User: What is the starting design, and how does it sit on its target?

Model: It is a nanobody against an HhH-GPD domain-containing protein. Every structure and binding effect here is a computational prediction, with no experimental measurement behind it.

User: These are the sequences, numbered sequentially rather than by an antibody scheme.

Target: MLHWFSVDHNDFTKMAAKYGPKLRSALLALPGVGEETADSLLVYVFDQPAFIADKYARNLFSFLGYRRIDTYAKLKRRIKLPANFDDRDAQEFHGLIDEFGKQCKTREQFQKSFLASFSLKNSD

Starting nanobody: QVQLQESGGGLVQAGGSLRLSCAVSGINRPFSNGYWYRQAPGKQRELVAIILIVGITLYADSAKGRFTISRDNTKNTVYLQMDNLKPEDTAVYYCNADYRGRGYWGQGTQVTVSS

The two are predicted to dock like this:
């Protein structure tokens, strides 16, 4: 991690204001920062909304019937965030997916869950 | 403080339609996930439809193709559009919403579908 993570919270706010809509791209340019890390930093450090399309999310949506979501980017492109979705919504959504995913890592475990009898409005 | 109020229930002929509403008050930002449950006399309460905070909808087999859950975050309201109603859809319908890590329930609205 570069030096700009060594500052206090006020400096994170100043850095977010400096980069504006380019903040995600700036994070991705850092060595060792992939898409999941960048989106996690947006949500938890920079108080910005983002969908964290992590492994638990990809498992869950795959079990629910989404196809062609085998990469972070593919799932992220499929999920549209509502206009008033904020960082707190993003944290709650990520946490709920994480909590479910700890219990349902395999299709066999998913089939035992309450969601097994539910399906999307339309087939993917 | 957080309160959910269902409306739109009533008596309807088989094949007809109803739209249920659930207004969520006492909140200062949108609720997270929204849910509709129902409970027929003598049966356990069952989950019928889910709407995630990101707008994705999920349906139980008994509801798929006939029911549509939706939300309006500017009104803090969850809806259930019920079409092609059948007598077996007769139940008390409850909304449920997640807010700040807690689930909240409405009082329920009666839906009665006559043959």
């Amino acid at each position: 991690m570069l030096h700009w993570f060594s500052v206090d919270h006020n400096d994170f706010t100043k850095m977010a204001a400096k980069y504006g809509p380019k903040l995600r791209s700036a994070l991705l340019a850092l060595p060792g920062v992939g898409e999941e890390t960048a989106d996690s930093l947006l949500v938890y450090v920079f108080d910005q909304p983002a969908f964290i399309a992590d492994k638990y999310a990809r498992n869950l949506f795959s079990f629910l019937g989404y196809r062609r979501i085998d990469t972070y980017a593919k799932l992220k492109r499929r999920i549209k965030l509502p206009a008033n979705f904020d960082d707190r919504d993003a944290q709650e959504f990520h946490g709920l997916i994480d909590e479910f995913g700890k219990q349902c890592k395999t299709r066999e475990q998913f089939q035992k869950s309450f969601l097994a009898s539910f399906s999307l409005k339309n087939s993917d | 403080q957080v309160q959910l109020q269902e409306s739109g229930g009533g008596l309807v002929q088989a094949g007809g339609s109803l739209r249920l509403s659930c207004a969520v008050s006492g909140i200062n930002r949108p609720f997270s996930n929204g849910y509709w449950y129902r409970q027929a006399p003598g049966k356990q309460r069952e989950l019928v439809a889910i709407i995630l905070i990101v707008g994705i909808t999920l349906y139980a087999d008994s509801a798929k193709g006939r029911f549509t859950i939706s939300r309006d975050n500017t009104k803090n309201t969850v809806y259930l559009q019920m079409d092609n109603l059948k007598p077996e859809d007769t139940a008390v319908y409850y909304c449920n919403a997640d807010y700040r890590g807690r689930g909240y329930w409405g009082q329920g609205t009666q839906v009665t579908v006559s043959s």

Which parts meet?

Model: The binder's CDR2 lays Leu52, Ile53, Val54 and Ile56 across a hydrophobic patch formed by target Phe61, Ile79, Phe85 and Phe93. Binder Leu47, Ile50, Leu58 and Ala60 gather around target Phe118, and binder Tyr59 makes a backbone hydrogen bond with the target strand at Ser119. CDR1 reaches target Asp89 and Glu92. All edits are to the binder, and each candidate is compared with the parent sequence, the best design so far.

User: What does Leu52Ile + Gly101Ala do?

Model: Leu52 rests against target Phe61 and Phe93, while Gly101 in CDR3 grazes target Glu92. Predicted affinity is lower. Ala101 adds a backbone hydrogen bond to Glu92, but Ile52 loses Phe61. Isoleucine branches closer to the backbone, which may keep it from spanning both rings.

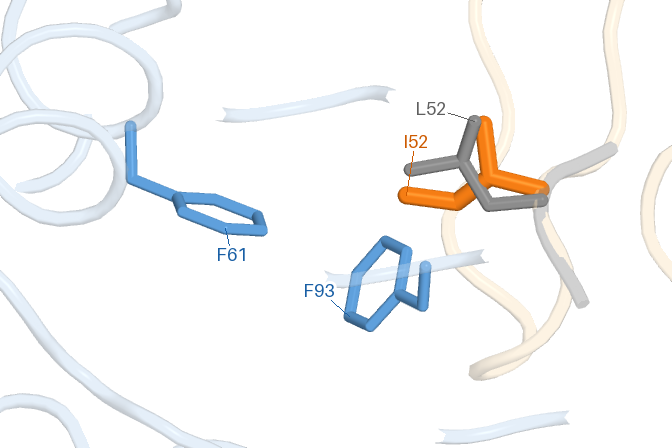
Leu52Ile beside target Phe61 and Phe93, with the old side chain gray, the new one orange and target residues blue. In every panel, a dashed line is a polar contact in that particular model; the text goes by what most predictions agree on, which may be fewer bonds.

User: And Thr57Tyr + Asp98Thr?

Model: Thr57 in CDR2 brushes target residues Ser119 to Lys121, and Asp98 in CDR3 brushes target Glu92. The predicted loss is large, and no reliable binding arrangement emerges. Such light contacts do not explain it, though tyrosine may be too bulky beside the strand.

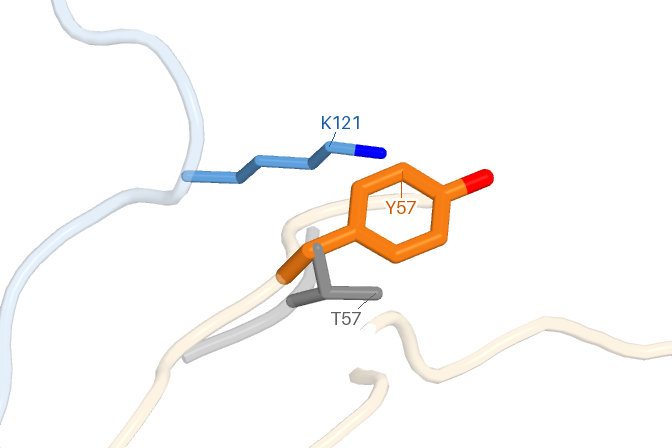
Thr57Tyr near target Lys121.

User: What about Arg29Ser + Ile56Val?

Model: Arg29 forms a salt bridge with target Asp89, while lying against the like-charged target Arg88. Ile56 touches target Phe61. This pair is expected to hurt. Val56 still reaches Phe61, but Ser29 makes no lasting contact, so the missing salt bridge is the likelier cause.

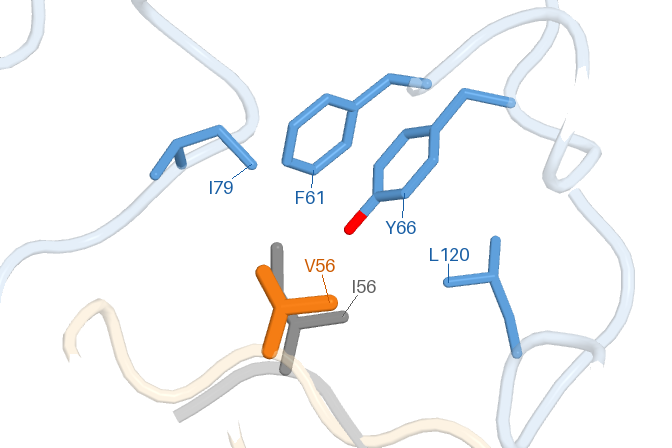
Ile56Val among target Phe61, Tyr66, Ile79 and Leu120.

User: How does Arg29Tyr + Val54Leu fare?

Model: Arg29 supplies that salt bridge, and Val54 nestles among target Ile79, Phe85 and Phe93. The candidate is predicted to bind much more weakly, without a dependable pose. Tyrosine removes the positive charge and leucine may crowd the pocket; either could be responsible.

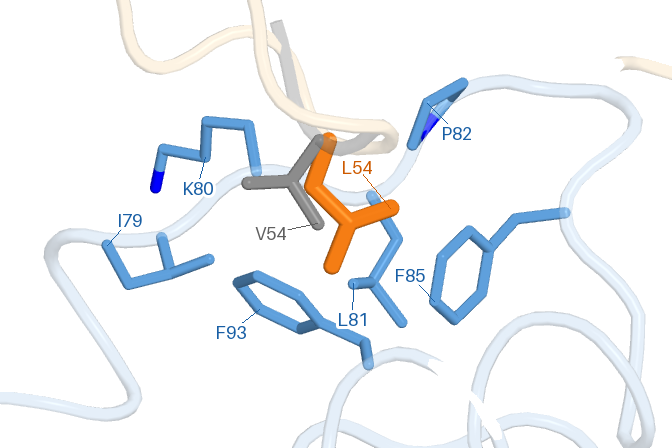
Val54Leu, drawn on the parent's pose, near target Ile79, Phe85 and Phe93.

User: What happens with Leu52Asp + Tyr59Arg?

Model: Leu52 spans target Phe61 and Phe93; Tyr59 bonds to the backbone of target Ser119 and leans on target Lys121. The edits are computed to be highly unfavorable, and the binder's placement becomes uncertain. Burying a carboxylate between aromatic rings is probably costly, and arginine may also repel Lys121.

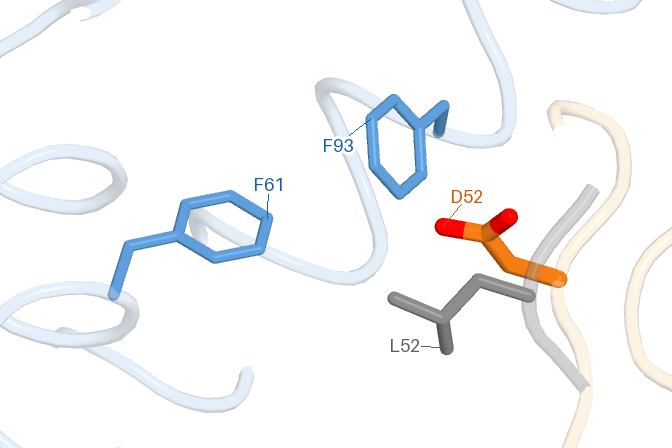
Leu52Asp, drawn on the parent's pose, beside target Phe61 and Phe93.

User: And Leu58Val + Tyr59His?

Model: Leu58 fits among target Leu64, Phe118 and Leu120, with Tyr59 next door on the target strand. Predicted affinity is about the same. Val58 trades Leu120 for Ser119, and His59 keeps both of tyrosine's contacts. Binder Ile50 leaves Phe118, while binder Asp61 meets target Ser117. These small exchanges seem to balance, and the parent sequence stays.

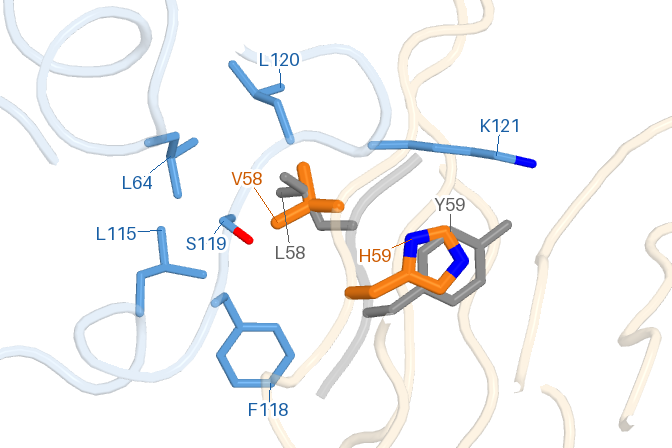
Leu58Val + Tyr59His near target Leu64, Phe118, Ser119 and Lys121.

User: What about Ile53Met + Tyr59Trp?

Model: Ile53 touches target Phe85, Asp89 and Phe93, and Tyr59 lies along target Ser119 and Lys121. Essentially no change in binding is predicted. Met53 keeps its neighbors and adds target Glu92, Trp59 preserves the strand contacts, and nearby hydrogen bonds reshuffle. Both sites appear to have room for these side chains, but neither edit is kept.

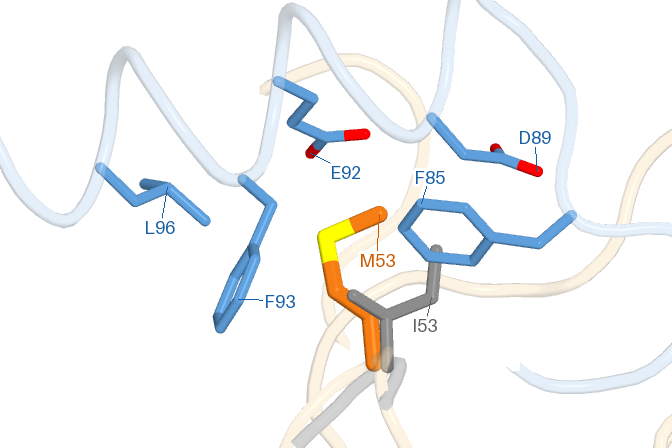
Ile53Met near target Phe85, Asp89, Glu92 and Phe93.

User: How does Pro30Phe + Leu58Lys do?

Model: Pro30 in CDR1 only skims target Asn84, whereas Leu58 sits against target Leu64, Phe118 and Leu120. This is expected to hurt badly, and no trustworthy complex results. A charged lysine in that hydrophobic pocket is the natural suspect, although phenylalanine's effect cannot be separated out.

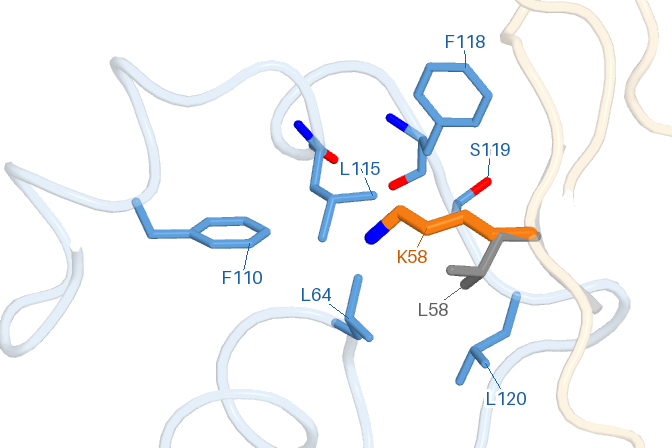
Leu58Lys, drawn on the parent's pose, among target Leu64, Phe118 and Leu120.

User: And Leu52Glu + Tyr59Met?

Model: Leu52 contacts target Phe61 and Phe93, and Tyr59 contacts target Ser119 and Lys121. Predicted affinity is far lower, with the pose unresolved. Both acids tried at position 52 accompany large losses, suggesting that the aromatic patch rejects negative charge. Each also comes with removal of the ring at 59, which may contribute.

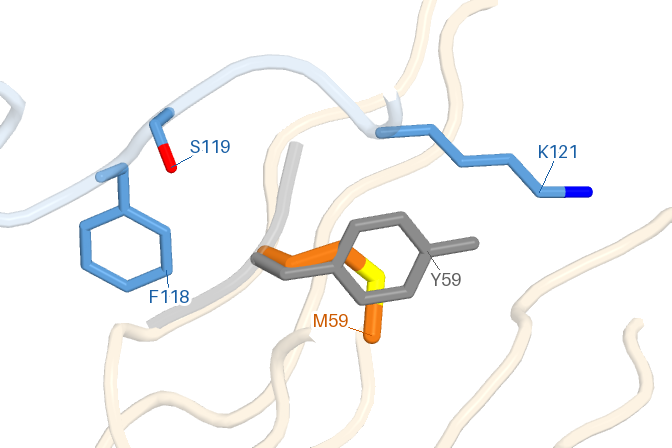
Tyr59Met, drawn on the parent's pose, near target Phe118, Ser119 and Lys121.

User: What does Pro30Tyr + Thr57Glu do?

Model: Pro30 has only a faint contact with target Asn84, as Thr57 does with the target strand. The predicted gain is large, and this becomes the parent sequence. Tyr30 lies against Asn84 and hydrogen bonds to the backbone of target Ala83, Asn84 and Phe85. Glu57 engages target Lys121 through packing, a backbone hydrogen bond and a salt bridge. Binder Arg100 also gains a backbone hydrogen bond to target Glu92. Both edits plausibly contribute, anchoring opposite edges of the hydrophobic center.

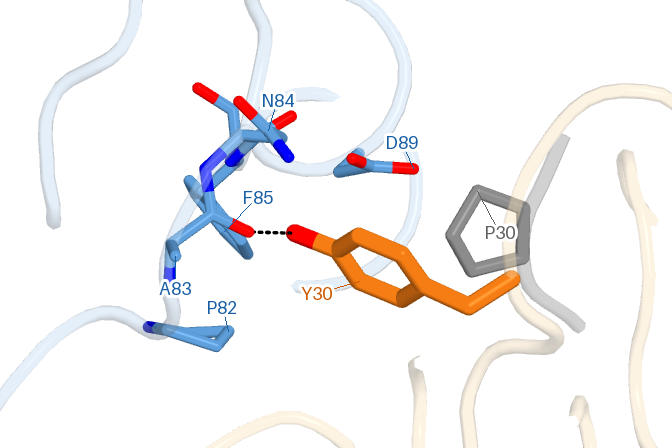
Pro30Tyr beside target Pro82, Ala83, Asn84 and Phe85.

User: What about Ser32Gly + Ile53Pro?

Model: Ser32 rests on target Glu92, and Ile53 on target Phe85, Asp89 and Phe93. The combination is computed to be unfavorable. Gly32 has no stable partner, and Pro53 keeps the rings but loses Asp89. Reduced contact with this helix may explain it, as may altered loop flexibility.

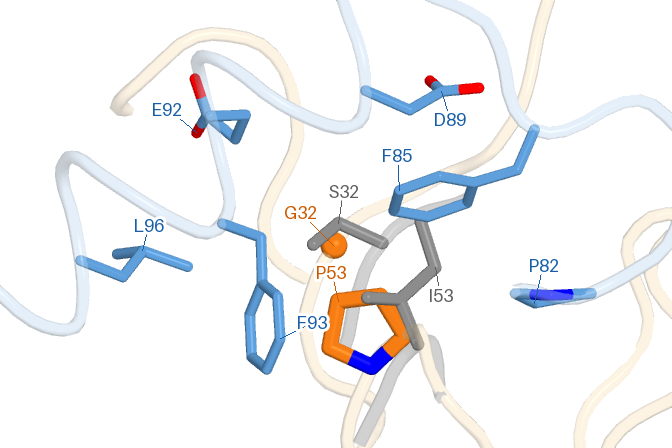
Ser32Gly + Ile53Pro near target Phe85, Asp89, Glu92 and Phe93.

User: And Glu57Asp + Tyr59His?

Model: Glu57 holds target Lys121 by charge and backbone bonding, while Tyr59 leans on that lysine and bonds to target Ser119. This candidate is predicted to bind more weakly. Asp57 still touches Lys121 but loses both polar links, and His59 keeps only its Ser119 bond. Since histidine is tolerated alongside Val58, the likelier problem is that aspartate is one carbon too short.

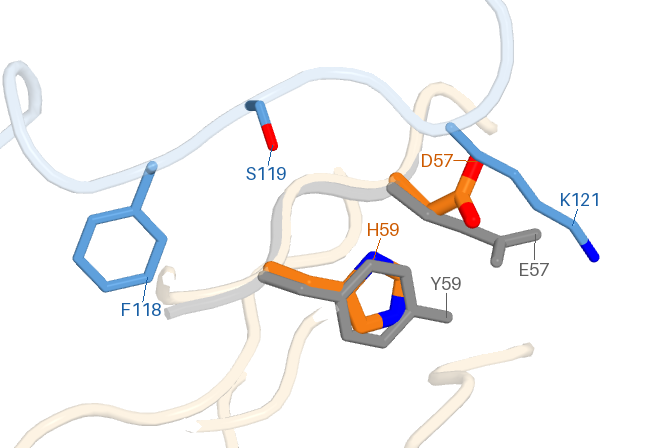
Glu57Asp + Tyr59His near target Phe118, Ser119 and Lys121.

User: How does Ser32Asn + Tyr99Phe fare?

Model: Ser32 lies against target Glu92, which Tyr99 in CDR3 hardly reaches. The pair is expected to help, and both edits enter the parent sequence. Asn32 and Phe99 make much the same contacts as their predecessors, and binder Leu52 picks up contact with target Phe93. The contacts offer no clear explanation.

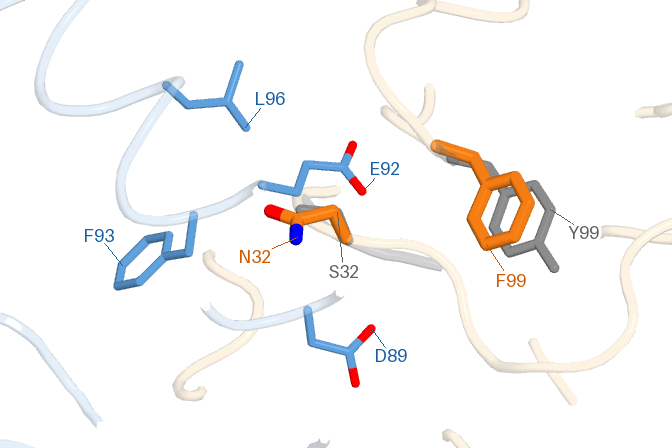
Ser32Asn + Tyr99Phe near target Asp89, Glu92, Phe93 and Leu96.

User: What happens with Arg29Lys + Asn33Gln?

Model: In the current parent sequence, Arg29 bonds to the backbone of target Asn84 and forms salt bridges with target Asp86 and Asp89. Asn33 grazes target Phe93 and Leu96. Predicted affinity is higher, so both edits carry forward. Lys29 keeps arginine's links and settles against Asn84, while the longer Gln33 reaches Leu96. Binder Asn32 and Arg100 release target Glu92, gaining a hydrogen bond to Asp89 and a salt bridge with Asp86, respectively. Preserved charge with a closer fit may account for the gain.

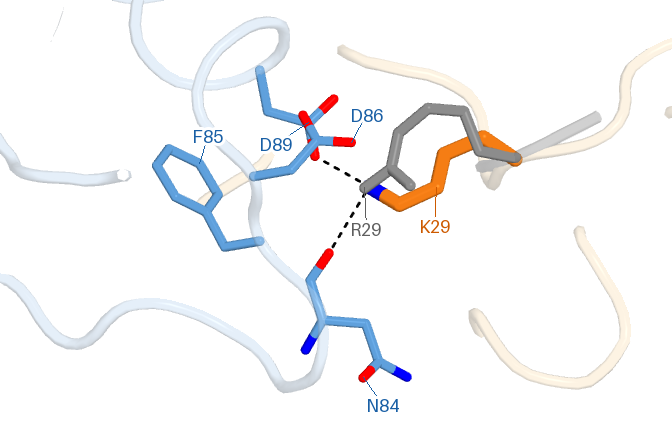
Arg29Lys beside target Asn84, Phe85, Asp86 and Asp89.

User: And Ile56Arg + Leu58Met?

Model: Ile56 touches target Phe61, and Leu58 occupies the pocket of target Leu64, Phe118 and Leu120. A large loss is predicted. The binder adopts a different pose, with Arg56 forming a salt bridge to target Glu36 and Met58 against target Ser40 and Leu41. Arginine probably suits the original hydrophobic site poorly, though methionine may share the blame.

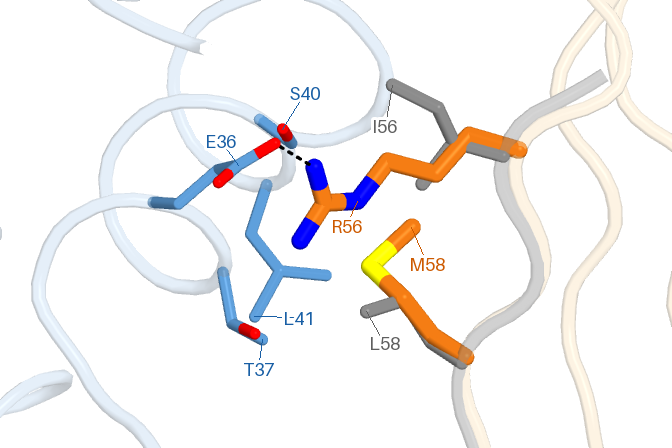
Ile56Arg + Leu58Met, with the parent overlaid on the candidate, near target Glu36, Thr37, Ser40 and Leu41.

User: What about Ile50Thr + Glu57Tyr?

Model: Ile50 rests on target Phe118, and Glu57 pairs with target Lys121. These edits are computed to be strongly unfavorable, leaving no convincing pose. Threonine offers less hydrophobic surface, and tyrosine cannot form the salt bridge. Both candidates with Tyr57 show large predicted losses, hinting that the ring fits poorly, though neither isolates it.

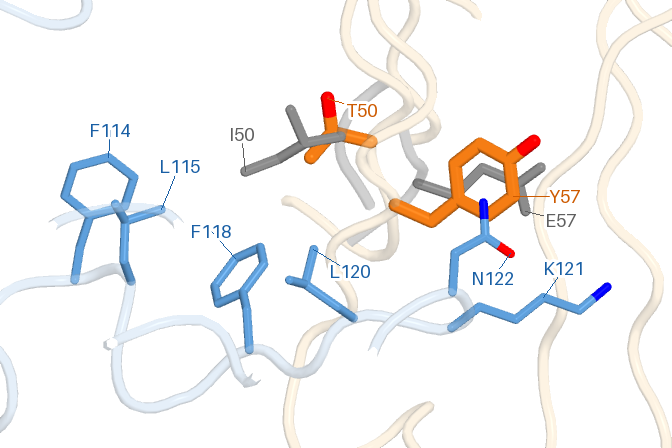
Ile50Thr + Glu57Tyr near target Phe114, Phe118, Leu120 and Lys121.

User: How does Leu58Ile + Gly103Ser do?

Model: Leu58 contacts target Leu64, Phe118 and Leu120, while Gly103 in CDR3 has no consistent partner. Predicted binding is essentially unchanged, and the parent sequence stays. Ser103 remains unengaged, and Ile58 loses Leu120. As with Val58, binder Ile50 leaves Phe118 and binder Asp61 meets target Ser117, so the pocket seems to accommodate branched aliphatic side chains through small adjustments.

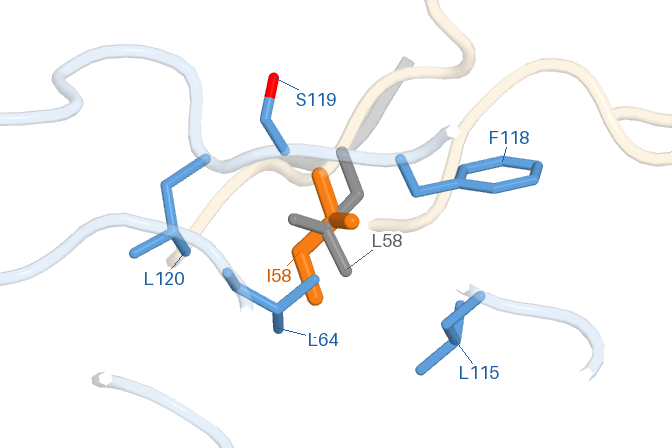
Leu58Ile near target Leu64, Phe118 and Leu120.

User: Which design is best overall?

Model: It is the one carrying Arg29Lys + Pro30Tyr + Ser32Asn + Asn33Gln + Thr57Glu + Tyr99Phe. It is predicted to bind much more tightly than the start, with a confidently modelled interface.

Final nanobody: QVQLQESGGGLVQAGGSLRLSCAVSGINKYFNQGYWYRQAPGKQRELVAIILIVGIELYADSAKGRFTISRDNTKNTVYLQMDNLKPEDTAVYYCNADFRGRGYWGQGTQVTVSS

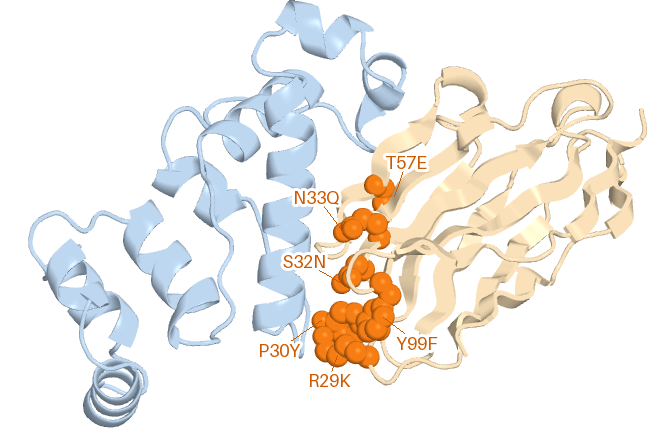
The final complex, with the target pale blue, the binder pale orange and side chains that differ from the start as orange spheres.

User: What does this target want from a binder?

Model: The predictions favor a hydrophobic center with polar anchors at its edges. Binder Leu52, Ile53, Val54 and Ile56 cover the patch around target Phe61 and Phe93, while Leu47, Ile50 and a branched aliphatic residue at 58 cover target Phe118.

At one edge, they favor glutamate at 57 to reach target Lys121, and a ring at 59, where the backbone pairs with target Ser119. At the other, they favor a positive charge at 29 for target Asp86 and Asp89, supported by binder Arg100, and tyrosine at 30 to bond with the target loop backbone. Binder Asn32 and Gln33 add contacts with target Asp89 and Leu96.

Because the edits come in pairs, individual roles remain inferences. The predictions argue against charges at 52, 56 or 58, an uncharged residue at 29, and tyrosine or the shorter aspartate at 57.